Designing a Minibinder Against CheR

A tryptophan, with its broad aromatic ring, is the most distinctive residue of this site on CheR, a chemotaxis protein methyltransferase from Gemmataceae. Beside it lie a short stretch of loop and a helix bearing leucine and valine side chains. The binder is a 65-residue miniprotein that faces this surface with two helices. Every structure and binding effect described here is predicted by computation, not measured.

Target sequence: MNVEAVPLRVMCVDDNQDAADSAAVLLELYGCEVAVCYDGPSALAEALRFSPDVCLIDFNMPGMSGCELAERLRQWRRSRPVFLIAVTANGTDAAREMTTTAGFDRHLVKPVDWSELSAILSDIEHALGRAEGVSKRVQRGH

Starting binder: PSKAERAAMIEVLKEEIKELMVAKAEVVRRYNESSDGEERERLARESQRLSDAMWSKADQVVALQ

Modelled complex:
């Protein structure tokens, strides 16, 4: 093994602390670096420290909603891509429209199926791996 | 259970989750390669069972922490 993968940095935001913590267990075992937050304001503060590649956000949080959080994260990350995944209680067309309008890139319905989540993460790894092909060229001049 | 016993239980659960992740990846691969409707249904049920087991074990890890 001569190449160390750069792990995805995933931030989980869910007011259900056990759900957020359980997701973190699986994501860490999958190979991600993970930060866990239980509300919108703490997620905004943590995003600055952690610089996530992916945010997994419960859409229906009390206080600051997932929509509000997504808008704030998008404004903060205008110069660097961050993938926003909404987790919702329902898969109605109205719910999907709300998450799309709020700027989420993907939508998962509770209870979250690991197959769906891991497939999304794999897609993101692939997209970032193409961007990170540049970093291997950076060894030669930067 | 003592702190040491909880830590040991957590490590066992994490290993079981890793095994489930490998099994699930194989089931998903076979599902994606199959064109037989009955086989796909059986693989989908197994995929769901593995996902449920992974989450259940993750919940147990959290409870022991």
């Amino acid at each position: 093994m001569n190449v160390e993968a750069v792990p995805l940095r995933v931030m989980c935001v869910d007011d259900n602390q056990d759900a957020a913590d359980s997701a973190a267990v699986l994501l860490e075992l999958y190979g991600c670096e993970v930060a866990v937050c239980y509300d919108g304001p703490s997620a905004l503060a943590e995003a600055l420290r952690f610089s996530p590649d992916v945010c997994l956000i419960d859409f229906n949080m009390p206080g600051m909603s997932g929509c509000e959080l997504a808008e704030r994260l998008r404004q903060w990350r205008r110069s660097r891509p961050v993938f926003l995944i909404a987790v919702t209680a329902n898969g109605t067309d109205a719910a999907r429209e709300m998450t799309t309008t709020a700027g989420f890139d993907r939508h998962l319905v509770k209870p979250v199926d690991w197959s769906e989540l891991s497939a999304i993460l794999s897609d993101i790894e692939h997209a970032l791996g193409r961007a990170e092909g540049v970093s291997k060229r950076v060894q030669r001049g930067h | 259970p003592s702190k040491a016993e909880r830590a040991a239980m957590i490590e066992v659960l994490k290993e079981e989750i890793k095994e489930l992740m490998v099994a699930k990846a194989e089931v998903v691969r076979r599902y994606n390669e199959s064109s037989d409707g009955e086989e796909r249904e059986r693989l989908a049920r197994e995929s769901q069972r593995l996902s449920d087991a992974m989450w259940s074990k993750a919940d147990q890890v959290v409870a022991l922490q």

Each round makes one mutation in the template, the best binder so far, and is judged against it.

1. Ser47, on the binder's second helix, forms a hydrogen bond with the target's Ser115. What does Ser47Asp do?

Result: The mutation is predicted to boost binding, and it enters the template. Asp47 keeps the bond to Ser115, and its charged carboxylate may be a stronger acceptor than the serine hydroxyl.

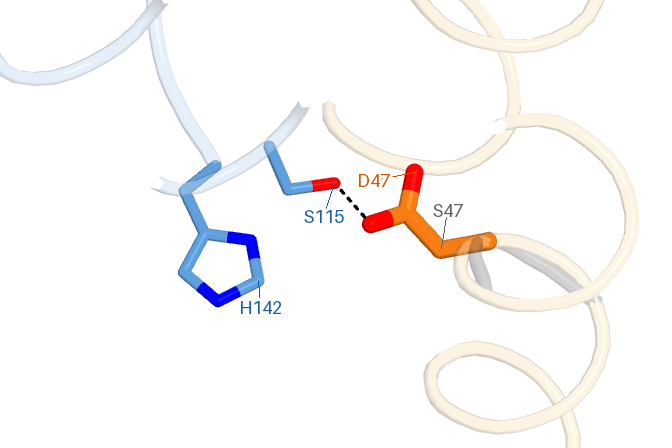
Ser47Asp near target Ser115 and His142, with the old binder laid onto the new pose, the old side chain in gray, the new one in orange and target residues in blue. Only one of the repeated predictions is pictured each time, with dashes for its possible hydrogen bonds; the text counts only contacts that most of the models share.

2. Val22, in the binder's first helix, has no lasting contact with the target. How does Val22Pro fare?

Result: It is predicted to diminish binding sharply, and the template stays. The variant cannot be placed on the target with confidence. Proline lacks the backbone hydrogen that a helix needs, so it probably distorts the helix carrying the binder's interface residues Met21 and Lys24.

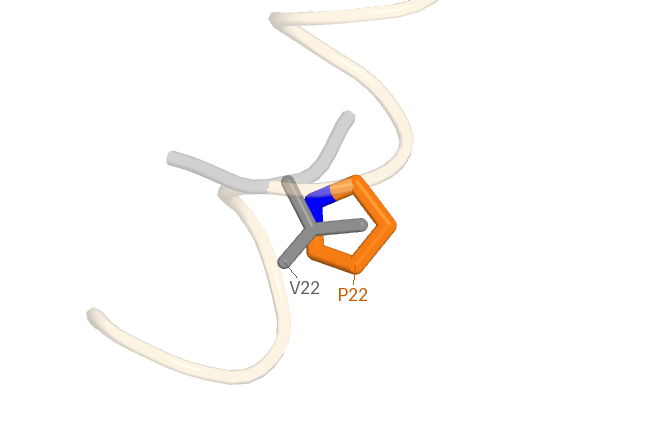
Val22Pro, with the variant laid onto the earlier design's pose and no target residue close enough to draw.

3. Arg45, on the binder's second helix, does not engage the target. What follows when Arg45Glu reverses its charge?

Result: Predicted binding is essentially unchanged, so Arg45 stays. Glutamate finds no partner on the target either, which likely explains the indifference.

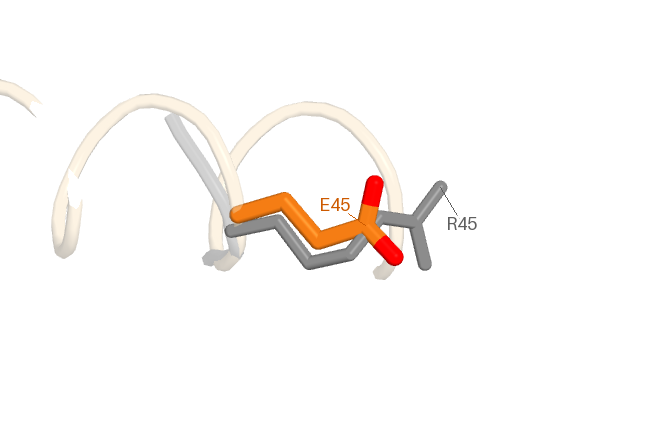
Arg45Glu, with no target residue near enough to show.

4. The template's Asp47 is hydrogen-bonded to target Ser115. What happens with Asp47Asn, similar in shape but neutral?

Result: This mutation is predicted to diminish binding and is dropped. Asn47 still bonds to Ser115. Since serine and asparagine both make the bond and both trail aspartate, the negative charge appears to add something.

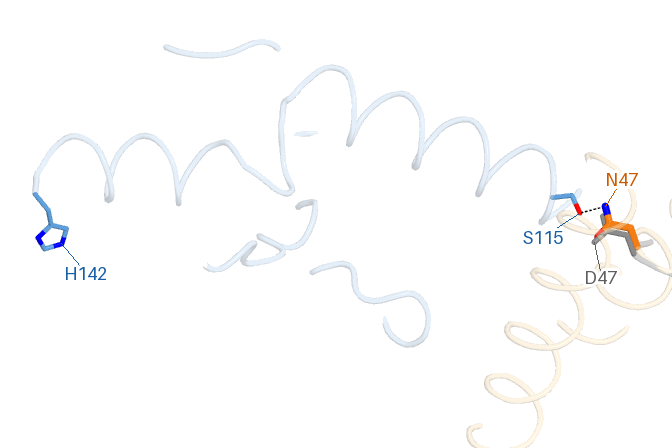
Asp47Asn beside target Ser115 and His142.

5. Gln60, on the binder's second helix, makes no stable contact with the target. Does Gln60Met matter?

Result: The mutation is predicted to leave binding about level, and it is not kept. Methionine also stays clear of the target, so its nonpolar side chain seems to have nothing there to cover.

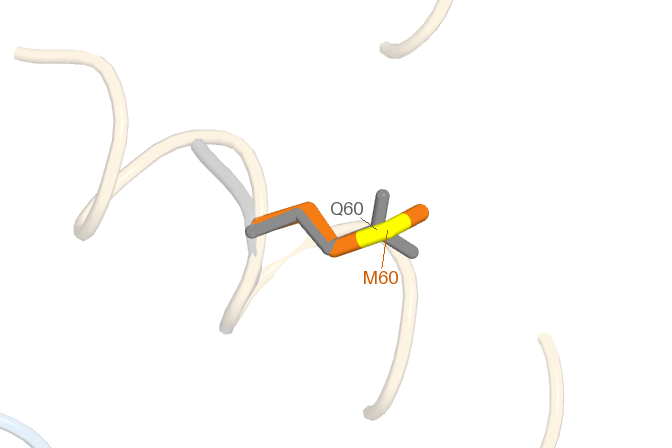
Gln60Met, with no target residue in drawing range.

6. Asp47Ala trims the binder side chain that bonds to target Ser115 down to a methyl group. What is the effect?

Result: Alanine is predicted to diminish binding greatly, and Asp47 remains. Ala47 has no lasting contact with the target. The variants together suggest that a hydrogen-bonding group is valuable here, and a negatively charged one more so.

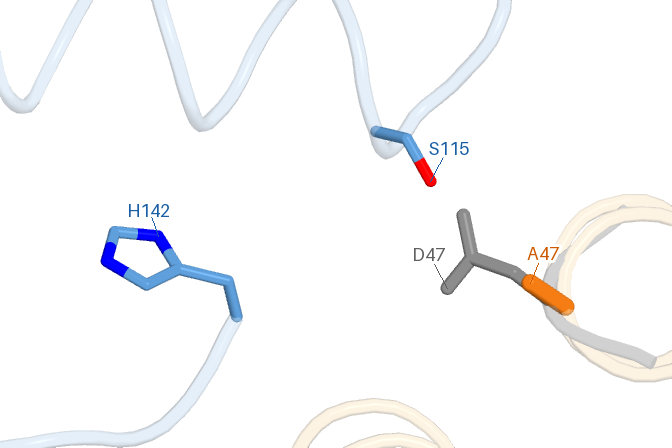
Asp47Ala with target Ser115 and His142.

7. Met54, on the binder's second helix, rests against the target's Trp114. How does the design respond to Met54Asn?

Result: Predicted binding is much diminished, so the template keeps methionine. Asn54 touches target Leu26 instead of Trp114. A short polar amide is probably a poor substitute for a long, flexible, nonpolar chain that can lie along the ring.

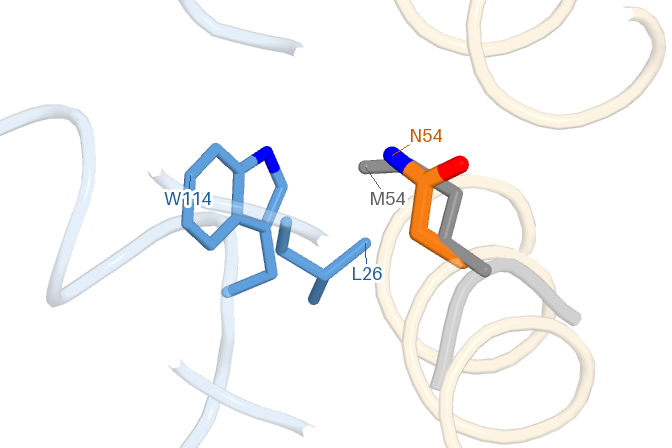
Met54Asn with target Leu26 and Trp114.

8. Gln65, at the binder's C-terminal end, has no steady partner on the target. What comes of Gln65Arg?

Result: Arginine is predicted to boost binding and joins Asp47 in the template. It only grazes target Asp21 and Val25, too little to explain the gain clearly. Loose attraction between its positive charge and the acidic residues of that target helix is one possibility.

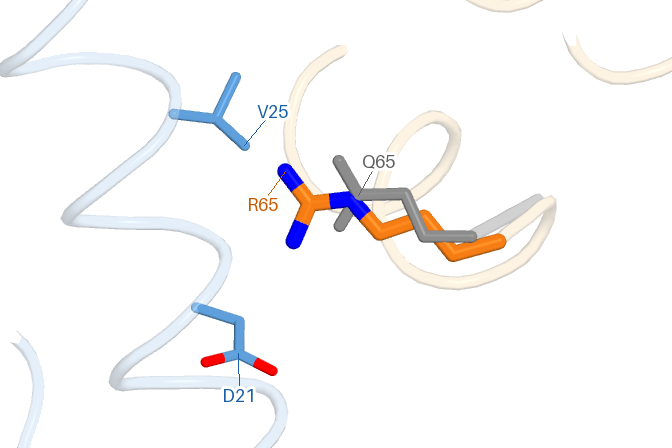
Gln65Arg near target Asp21 and Val25.

9. The binder's Gln60 still lacks a target contact. What does Gln60Met do in the template that carries Arg65?

Result: Again no real change in binding is predicted, and Gln60 stays. Met60 does not engage the target. Elsewhere, binder Trp55 loses contact with target Trp114, and binder Asp47 comes near the similarly charged target Asp113, with no evident net effect.

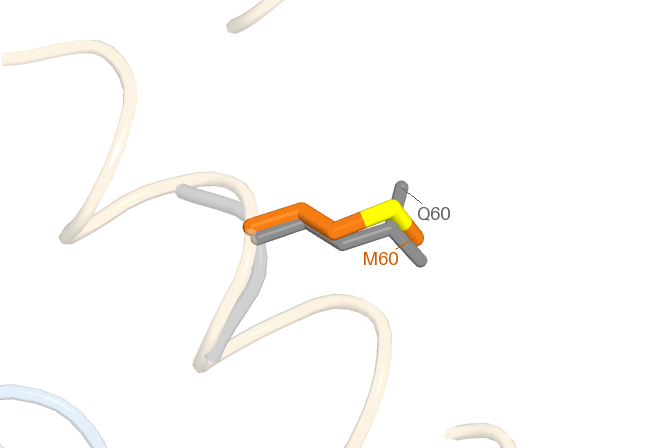
Gln60Met, again with no target residue close enough to draw.

10. Ser51, on the binder's second helix, hydrogen-bonds to target Asp113 and to the backbone of Trp114. What does Ser51Tyr bring?

Result: It is predicted to diminish binding severely and is discarded. Tyr51 bonds to the backbone of target Val112 and presses against Val112, Asp113 and Trp114. However, binder Trp55 loses both its hydrogen bond and its packing with Val112, and binder Lys24 no longer rests on target Ser115. The bulky ring seems to win its contacts at its neighbors' expense.

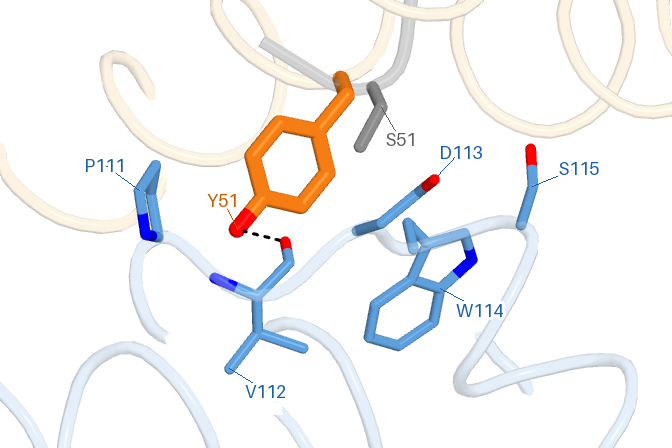
Ser51Tyr with the target stretch from Pro111 to Ser115.

11. Arg30, on the binder's first helix, forms no persistent contact with the target. How does Arg30Met compare?

Result: Binding is expected to stay about the same, and the template is unchanged. Met30 also lies outside the interface, the likely reason. The shifts at binder Asp47 and Trp55 seen in round 9 recur.

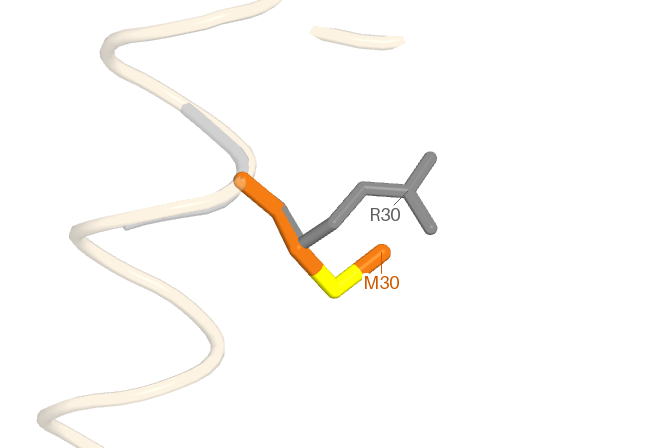
Arg30Met, with the old binder laid onto the new pose and no target residue near enough to show.

12. The template's Ser51 bonds to target Asp113 and the Trp114 backbone. What does Ser51Asn bring?

Result: This mutation is predicted to boost binding and is carried forward with Asp47 and Arg65. Asn51 bonds to the backbones of target Val112 and Trp114 and lies against Asp113. Its amide can both donate and accept hydrogen bonds, and it probably reaches farther than serine without crowding the site as tyrosine does. Binder Lys24 regains a salt bridge to Asp113 that the starting design had, though it stops packing against target Ser115. Binder Met21 loses touch with target Leu29 and Tyr30, and binder Asp47 sits near the negative charge of Asp113.

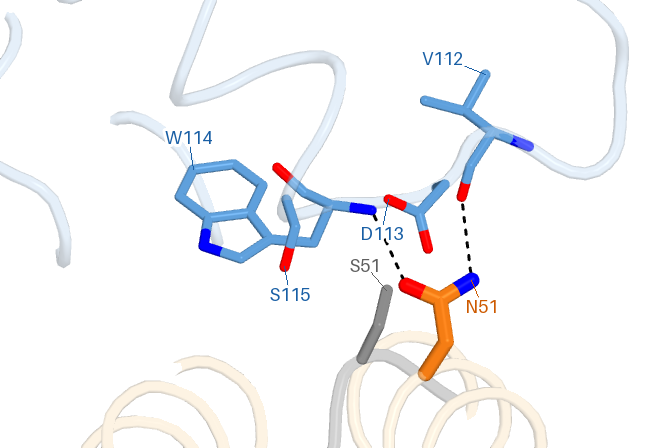
Ser51Asn with target Val112, Asp113, Trp114 and Ser115.

13. In the present template, Arg65 brushes target Val25 and Glu28. Does Arg65Lys make a difference?

Result: Predicted binding hardly moves, and arginine is retained. Lys65 makes only glancing contact with Val25. That both basic residues serve about equally fits the idea that charge matters more than shape here.

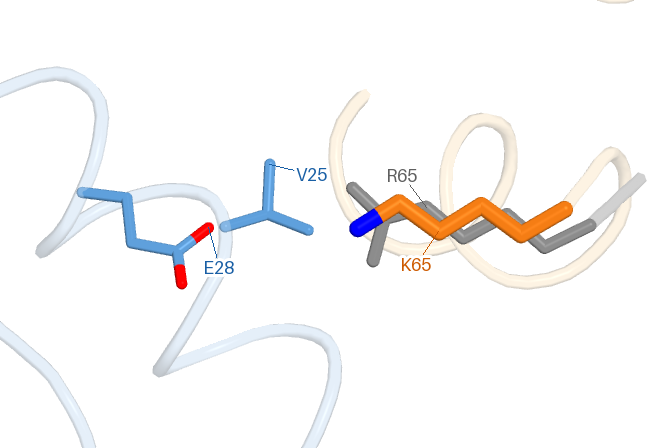
Arg65Lys near target Val25 and Glu28.

14. Lys18, on the binder's first helix, leans on target Leu29. What happens with Lys18Arg?

Result: The swap is predicted to have little effect on binding, so Lys18 stays. Arg18 only skims Leu29, which suggests that close packing at this position is not critical.

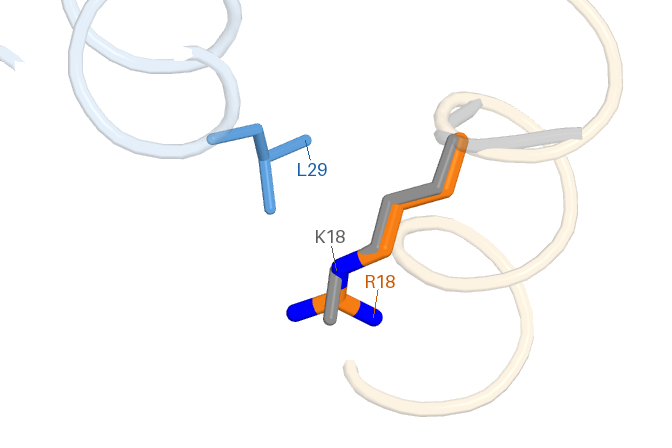
Lys18Arg beside target Leu29.

15. Ala58, on the binder's second helix, nestles against target Ser22, Val25 and Leu26. What is the effect of adding a hydroxyl with Ala58Ser?

Result: Modelled binding is about as before, and the mutation is not adopted. Ser58 keeps those contacts and adds a hydrogen bond to the backbone of Ser22. The new bond may only repay the cost of removing the hydroxyl from water.

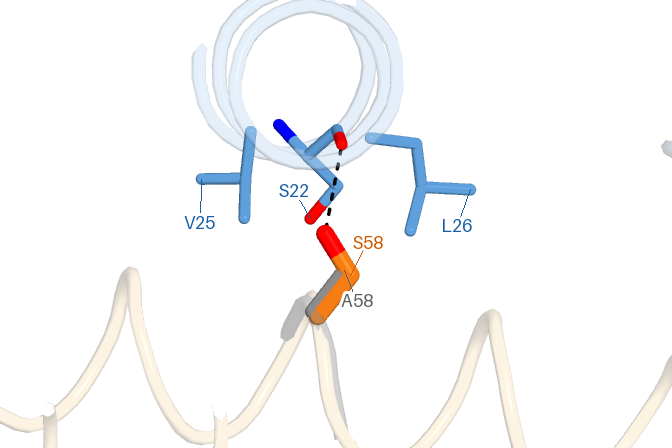
Ala58Ser with target Ser22, Val25 and Leu26.

16. Val61, on the binder's second helix, sits against target Val25. How does the slightly larger side chain of Val61Ile fare?

Result: It is predicted neither to boost nor to diminish binding appreciably, and valine stays. Ile61 meets the same Val25 and nothing else, so the extra carbon apparently adds little.

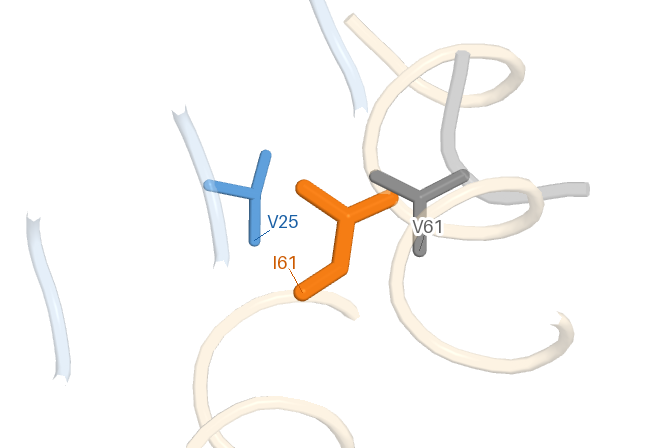
Val61Ile beside target Val25.

The best design overall is the template from round 12, carrying Ser47Asp, Ser51Asn and Gln65Arg. Together these mutations are predicted to boost binding greatly over the start, and the interface is modelled with confidence.

Final binder: PSKAERAAMIEVLKEEIKELMVAKAEVVRRYNESSDGEERERLAREDQRLNDAMWSKADQVVALR

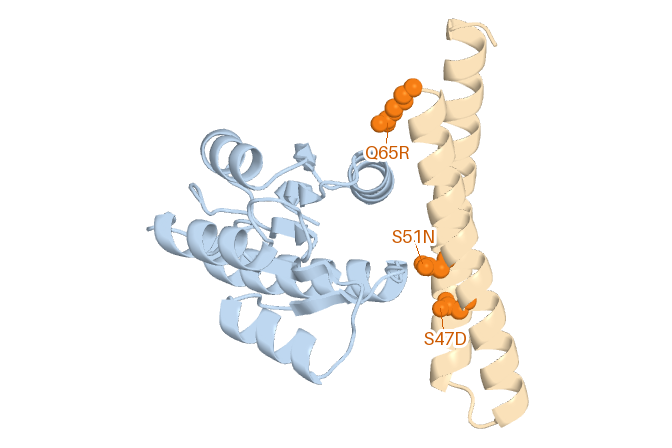
The whole final complex, with the target in pale blue, the binder in pale orange and the side chains that differ from the start as orange spheres.

Against this target, the predictions favor a nonpolar core over Trp114 and Leu26. Binder Met21, Met54 and Trp55 supply much of it, and position 54 does far better with methionine than with a short amide. Binder Lys14, Ile17 and Lys18 cover target Leu29, while Ala58, Val61 and Val62 follow the same target helix and Asp59 bonds to its Ser22. Many of these positions were never mutated, so their importance is inferred from the modelled contacts. A small residue suffices at 58, and either valine or isoleucine at 61.

Around target residues 112 to 115, the predictions favor compact polar groups: asparagine at binder position 51 to bond with the backbone, and aspartate at 47, alongside the salt bridge from Lys24. The preference at 47 was tested only before Asn51 arrived, and in the final model Asp47 lies near target Asp113 without a steady bond to Ser115. A positive residue, arginine or lysine, is favored at binder position 65.

The predictions argue against proline within the first helix, a bulky ring at 51, alanine at 47 and a short polar residue at 54. They show no benefit from the substitutions at 30, 45 and 60, which lie outside the interface.